Q: The target is ATP synthase subunit delta from Clostridia.

Target sequence: MIDESAPVYAKAMFDVAEETETTDEVLAQFSEVVKTIKENKDLSDVLKTPFILADDKKAILEKIFSDTTDIYLINFLKVLIDRKKIRYIDDVYHRFVKLVNDKKTLEKGTVYSVVALSDEEIKELEAKMSKKFSRVVKLENKIDKSLMGGVFIKIGNKEIDGTVRSRINGLKKELSKMI

Starting minibinder: DDDDAKEIISLIQKIFKLLQDDDAGEDEETQEEFIRLIIKLFSLLERIRRQGKAKEVIEKVFERLGDDPDLRELFIIFIKRFNGNPDDIFEFLQ

Backbone model:
Amino acid sequence: MIDESAPVYAKAMFDVAEETETTDEVLAQFSEVVKTIKENKDLSDVLKTPFILADDKKAILEKIFSDTTDIYLINFLKVLIDRKKIRYIDDVYHRFVKLVNDKKTLEKGTVYSVVALSDEEIKELEAKMSKKFSRVVKLENKIDKSLMGGVFIKIGNKEIDGTVRSRINGLKKELSKMI
Amino acid sequence: DDDDAKEIISLIQKIFKLLQDDDAGEDEETQEEFIRLIIKLFSLLERIRRQGKAKEVIEKVFERLGDDPDLRELFIIFIKRFNGNPDDIFEFLQ
């Protein structure tokens, strides 16, 4: 079931989880909450019916989930009940998952250079590395005066050597092949 | 404790500022912020209740709010609704 407001609720819960550093925990718990609701017809019916008071629905959620679910997520579910959006919880969950996955595709790395790179130069390197690794790459520039020139990039366990020394060695290899 | 009272006051002040903005109900970014602040406030109040500190912290909040009638009234509304029903808080947007 899809609702136009689902992105707003998903973003709000995501921002709380990020601020409190509980995103991975909330992701796992949110998955279990949605699974429990989908697998339990009586619970699903109770949460969706307009004939049960919001306070009674909240009490049911509290009894089922309070021992296994982070307090921010429980109170988020209560907000969904109050706004009459709990019926769209599956859509809200999938949008929350998308926000988490989009963040996980961000890769952070370090670019080493003899002199500080400009913001534009960093953005150009980020674009090239993002294309190369098929993910969003963000680079922090650090100075390494032992470099002769060029850049050395470290992203996770991968290293990209664009230094002058590496390029000279590459040219020597190409010339050796000609001879 | 005193840090909890300060955090509650900060959250109430931010919510009050959002409620004074006539555009609060129409802007998705403002709605996201309002929902975020509500989640945080009720989660903090629930934690304090579970710790058995509710009376002490609530008294400190009223002491620090002083004679500000708007913030005191808003906090009273949150306390009355904290018993598991934030509906009245969302009705403030109307």

A: Every structure and outcome here reflects how a prediction model sees the interface, and none is a laboratory measurement.

Q: What does the binder edit P86V do?

A: P86, in helix 5, has no consistent contact with the target. The prediction is essentially unchanged, so the starting design remains the template, the best design so far, on which edits are made. The variant cannot be placed reliably on the target, leaving no contacts to interpret.

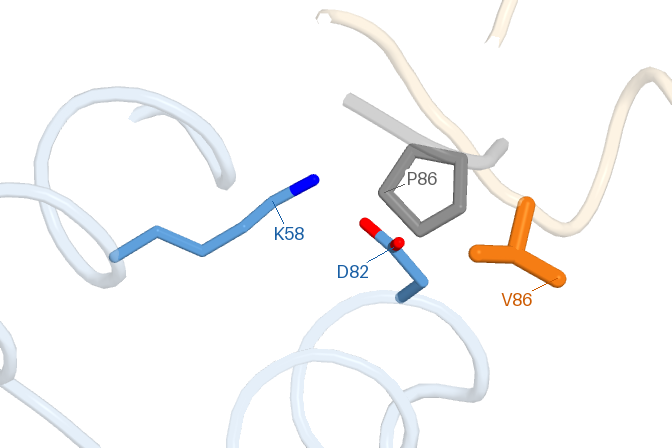
P86V, with the old side chain in gray, the new one in orange, and target residues K58 and D82 in blue. Throughout, dashed lines are the polar contacts of just the one model drawn; the text goes by what most predictions agree on, which may be fewer bonds.

Q: And R36K?

A: The binder's R36, in helix 2, rests against target V16 and forms a salt bridge with target E19. This edit brings a predicted gain and enters the template. Lysine keeps both interactions and also packs against E19, while binder K40 stops doing so. Binder E32 also no longer sits near the like charge of target D15. The smaller cationic group may simply fit this spot better.

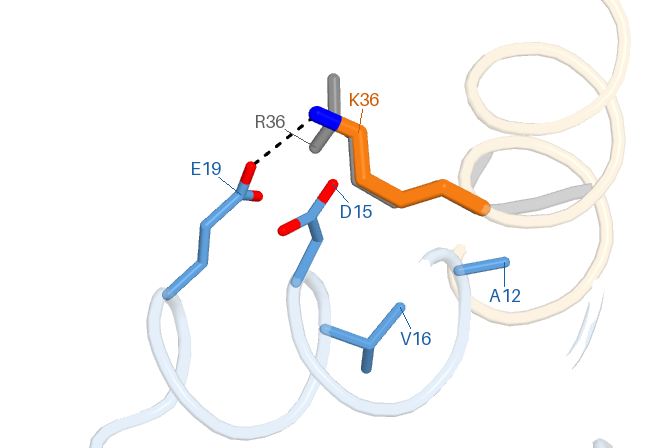
R36K beside target A12, D15, V16 and E19.

Q: What about I35T, P86V and F92E together?

A: I35, in helix 2, lies against the target's Y9 and A12, while P86 and F92 in helix 5 make no regular contact. The result is a predicted loss, and the template stays. No dependable binding arrangement emerges. A smaller, polar threonine may suit that nonpolar patch poorly, or a charge at 92 may disturb the binder's fold, but the effects cannot be separated.

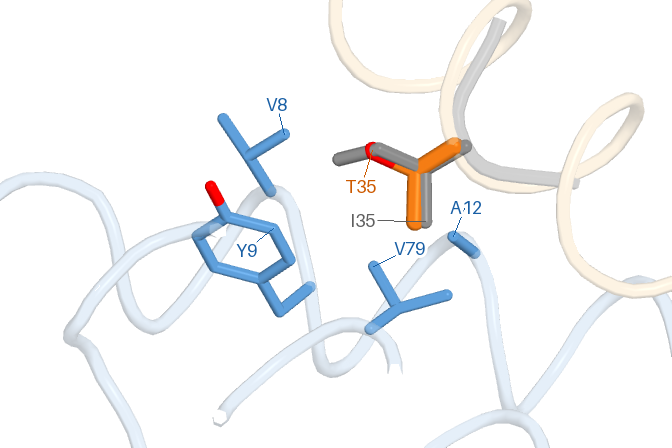
I35T with target V8, Y9, A12 and V79.

Q: How does E28H fare?

A: E28, in helix 2, touches target V8. The variant comes out about level and is not kept. Histidine touches V8 too, suggesting that this contact does not need an acid. Elsewhere, binder K36 reaches target D15 and binder E46 hydrogen-bonds to target N75, without evident benefit.

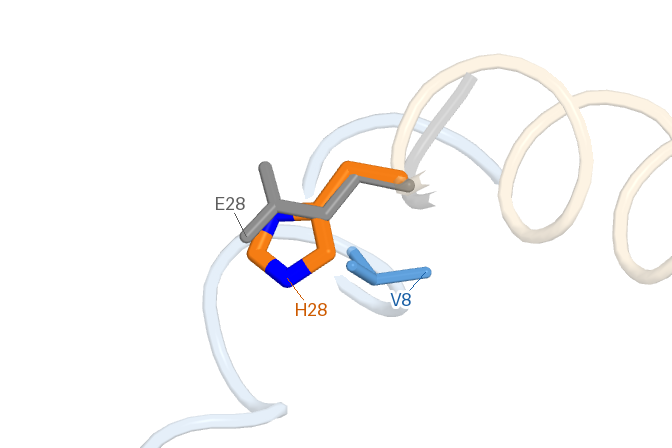
E28H next to target V8.

Q: What happens with E32V?

A: E32 sits one helical turn along, against the target's V8 and K11. A predicted gain follows, and V32 joins K36 in the template. Valine retains those neighbours and adds target A12. A compact hydrophobic side chain probably matches the valine, alanine and lysine stem here better than a carboxylate, which is costly to shield from water.

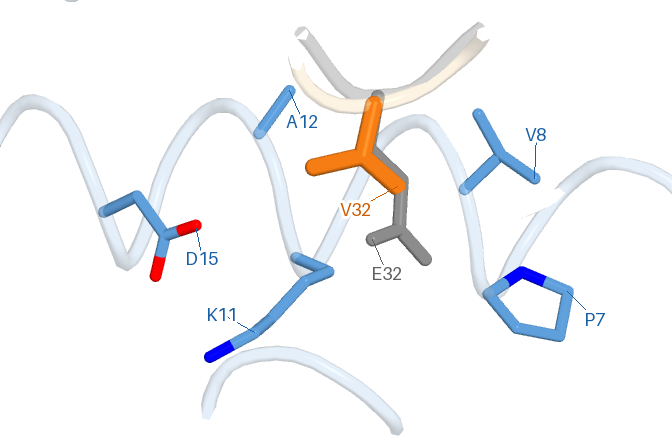
E32V among target P7, V8, K11, A12 and D15.

Q: Suppose K36R, I38L and E46R are combined?

A: All are in helix 2. K36 contacts target V16 and pairs with E19, I38 grazes target V79, and E46 touches target I71 near the like-charged E62. This variant suffers a large predicted loss and is dropped. Its position on the target is too uncertain for contacts to explain why. K36R undoes an earlier gain, and R46 might be repelled by the nearby target K78, but no single edit can be blamed.

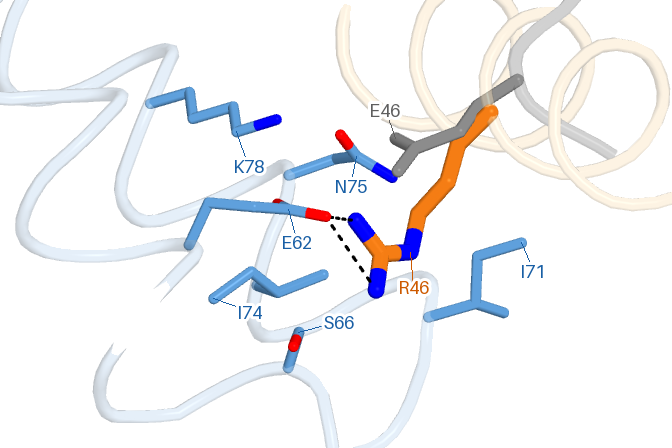
E46R with target E62, S66, I71, I74, N75 and K78.

Q: And I38L alone?

A: The template's I38 only brushes target V79. On its own, the edit gives a predicted gain and is carried forward. Leucine settles against V79, perhaps because branching farther from the backbone puts its bulk within reach. Binder Q31 now meets target V8, and binder K36 shifts its packing from target E19 to A12 and D15. Binder S43 loses its contact with target I71 and its hydrogen bond to N75. The preceding loss therefore seems to stem from the other edits or from the combination.

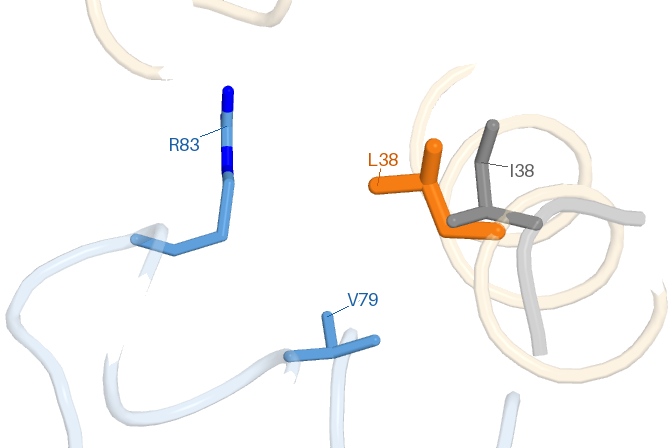
I38L near target V79 and R83.

Q: What does E46S do?

A: Binder E46 leans on target I71, close to the acidic E62. The outcome is neutral, so glutamate stays. Serine keeps the I71 contact and removes the like-charge pairing, but a hydrogen bond from binder R47 to target Y72 disappears. These effects may cancel, or both may be minor.

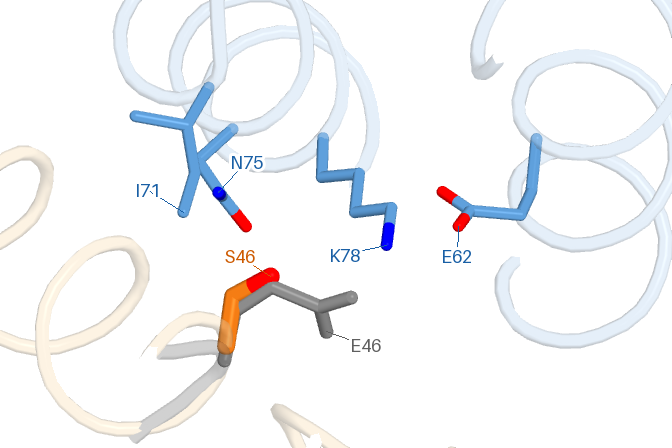
E46S with target E62, I71, N75 and K78.

Q: How about L93V?

A: L93, in helix 5, has no lasting target partner. There is neither a predicted gain nor a loss, and the template is unchanged. Valine finds no partner either. The bond from binder R47 to target Y72 goes again, which suggests that it matters little.

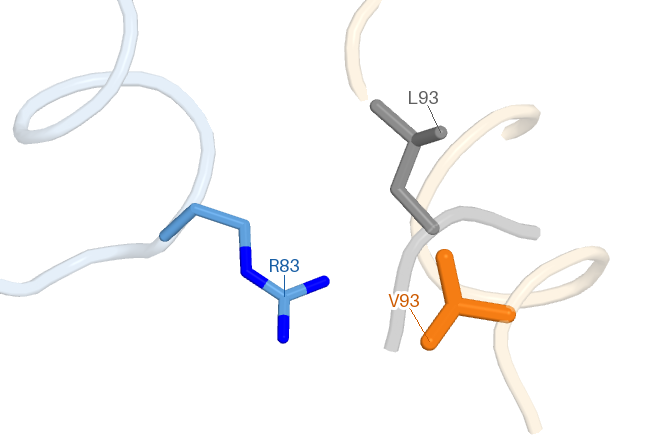
L93V with target R83.

Q: And D2G?

A: D2 lies at the start of helix 1, away from the interface. The prediction hardly moves, and the edit is left behind. Glycine is also out of contact, and its flexibility probably costs little so near the chain's end.

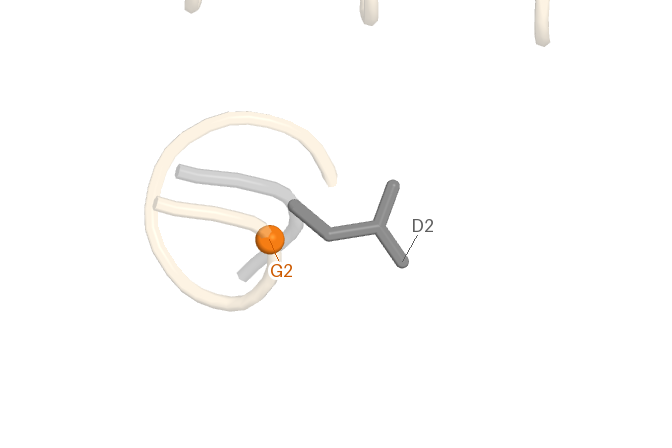
D2G, with no target residue close enough to draw.

Q: What comes of I35V, I39L and E46N?

A: Along helix 2, I35 meets target Y9 and A12, I39 nestles among target A12, V16, Y72 and F76, and E46 touches target I71. Together the edits produce a large predicted loss, so none is adopted. V35 and N46 keep their packing partners, but L39 holds only V16 and F76. Binder R47 loses its bond to target Y72. A new salt bridge from binder K36 to target D15 and a restored hydrogen bond from binder S43 to target N75 do not compensate. Poorer filling of the hydrophobic patch is a plausible cause, through the altered shape at 39, the smaller side chain at 35, or both, though no edit is isolated.

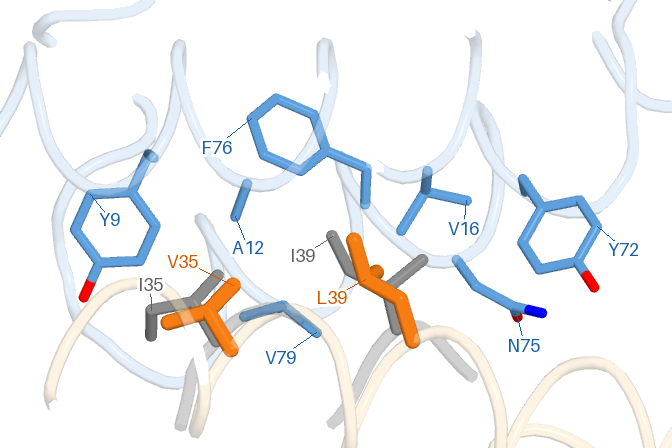
I39L and I35V with target Y9, A12, V16, Y72, N75, F76 and V79.

Q: What comes of T30L, F42Y and S43A?

A: In the same helix, T30 has no consistent target contact, F42 lies on target N75 and V79, and S43 touches target Y72. The set yields a predicted gain and becomes part of the template. Y42 keeps the old ring's contacts, extends to target K78 and D82, and hydrogen-bonds to D82. A43 still touches Y72, and L30 stays off the interface. The tyrosine hydroxyl is an attractive explanation, but leucine and alanine also favor helices more than the residues they replace, so the credit belongs to the group.

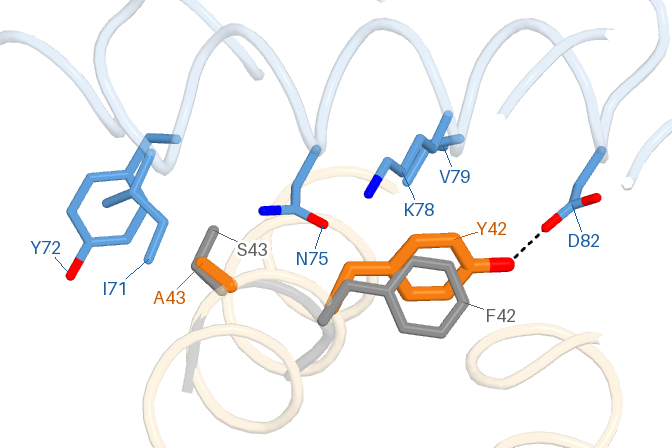
F42Y and S43A with target I71, Y72, N75, K78, V79 and D82.

Q: What is the effect of K80R?

A: K80, in helix 4, does not reliably reach the target. The variant roughly ties with the template and is set aside. Arginine just skims target D55, apparently too lightly to matter.

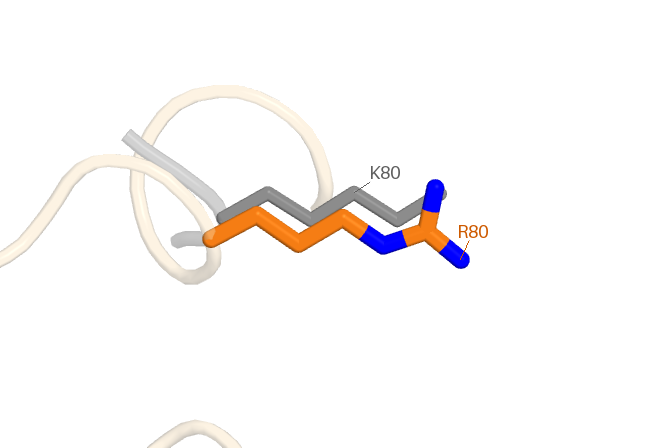
K80R, shown without any target residues.

Q: And F34Y?

A: F34, in helix 2, makes glancing contact with target R83. No appreciable change is predicted, and phenylalanine remains. Tyrosine's contact is just as marginal, and its hydroxyl, unlike that of binder Y42, shows no hydrogen bond to the target.

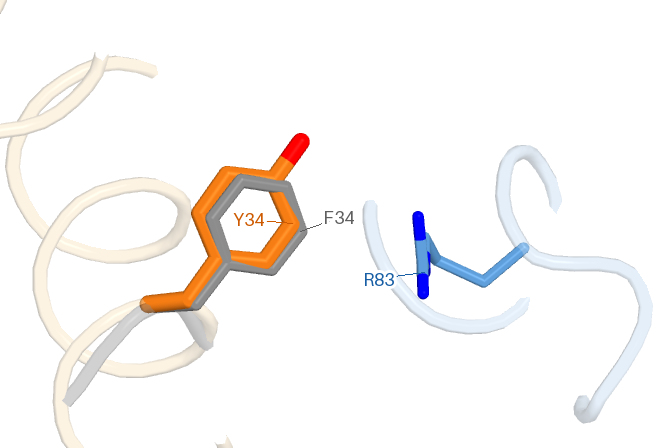
F34Y beside target R83.

Q: How does E46S behave on the present template?

A: Binder E46 still touches target I71 near E62, and now also forms a salt bridge with target K78. Once more the result is about even, and the edit is not kept. Serine holds on to I71 while giving up both the repulsion and the salt bridge, and binder R81 gains packing and a salt bridge with target D82. The electrostatic changes may roughly balance.

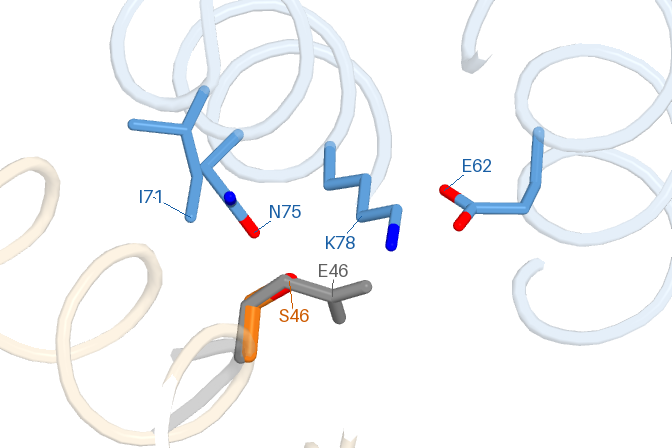
E46S with target E62, I71, N75 and K78.

Q: Which design is best overall?

A: It carries T30L, E32V, R36K, I38L, F42Y and S43A. It shows a large predicted gain over the start, and its interface is modelled with confidence.

Final sequence: DDDDAKEIISLIQKIFKLLQDDDAGEDEELQVEFIKLLIKLYALLERIRRQGKAKEVIEKVFERLGDDPDLRELFIIFIKRFNGNPDDIFEFLQ

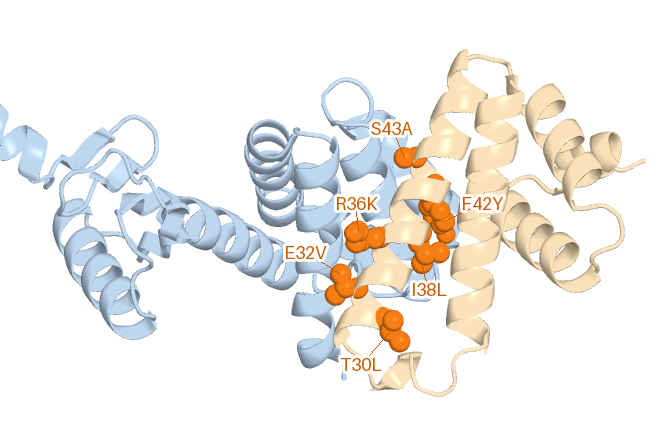
The final complex, with the target in pale blue, the binder in pale orange, and side chains that differ from the start as orange spheres.

Q: What does this target want from a binder?

A: The predictions favor one helix, here helix 2, with a closely fitted hydrophobic face. That means valine at 32 against target V8, K11 and A12, isoleucine at 35 against Y9 and A12, leucine at 38 against V79, and isoleucine at 39 among A12, V16, Y72 and F76. Shape appears to matter site by site, since exchanging isoleucine for leucine helps at 38 but is part of a large predicted loss at 39.

Around that face, they favor lysine over arginine at binder position 36, pairing with target E19 alongside binder K40. Tyrosine at 42, bonded to target D82, is favored as a set with binder A43 and L30. Positions 28, 34 and 46 tolerate some substitution, and the single edits outside helix 2 make little difference.

They argue against an acid at 32 and, less certainly because these edits come in groups, against a smaller or polar residue at 35, leucine at 39, arginine at 46 and glutamate at 92. Extra polar contacts are not expected to make up for a poorer hydrophobic fit.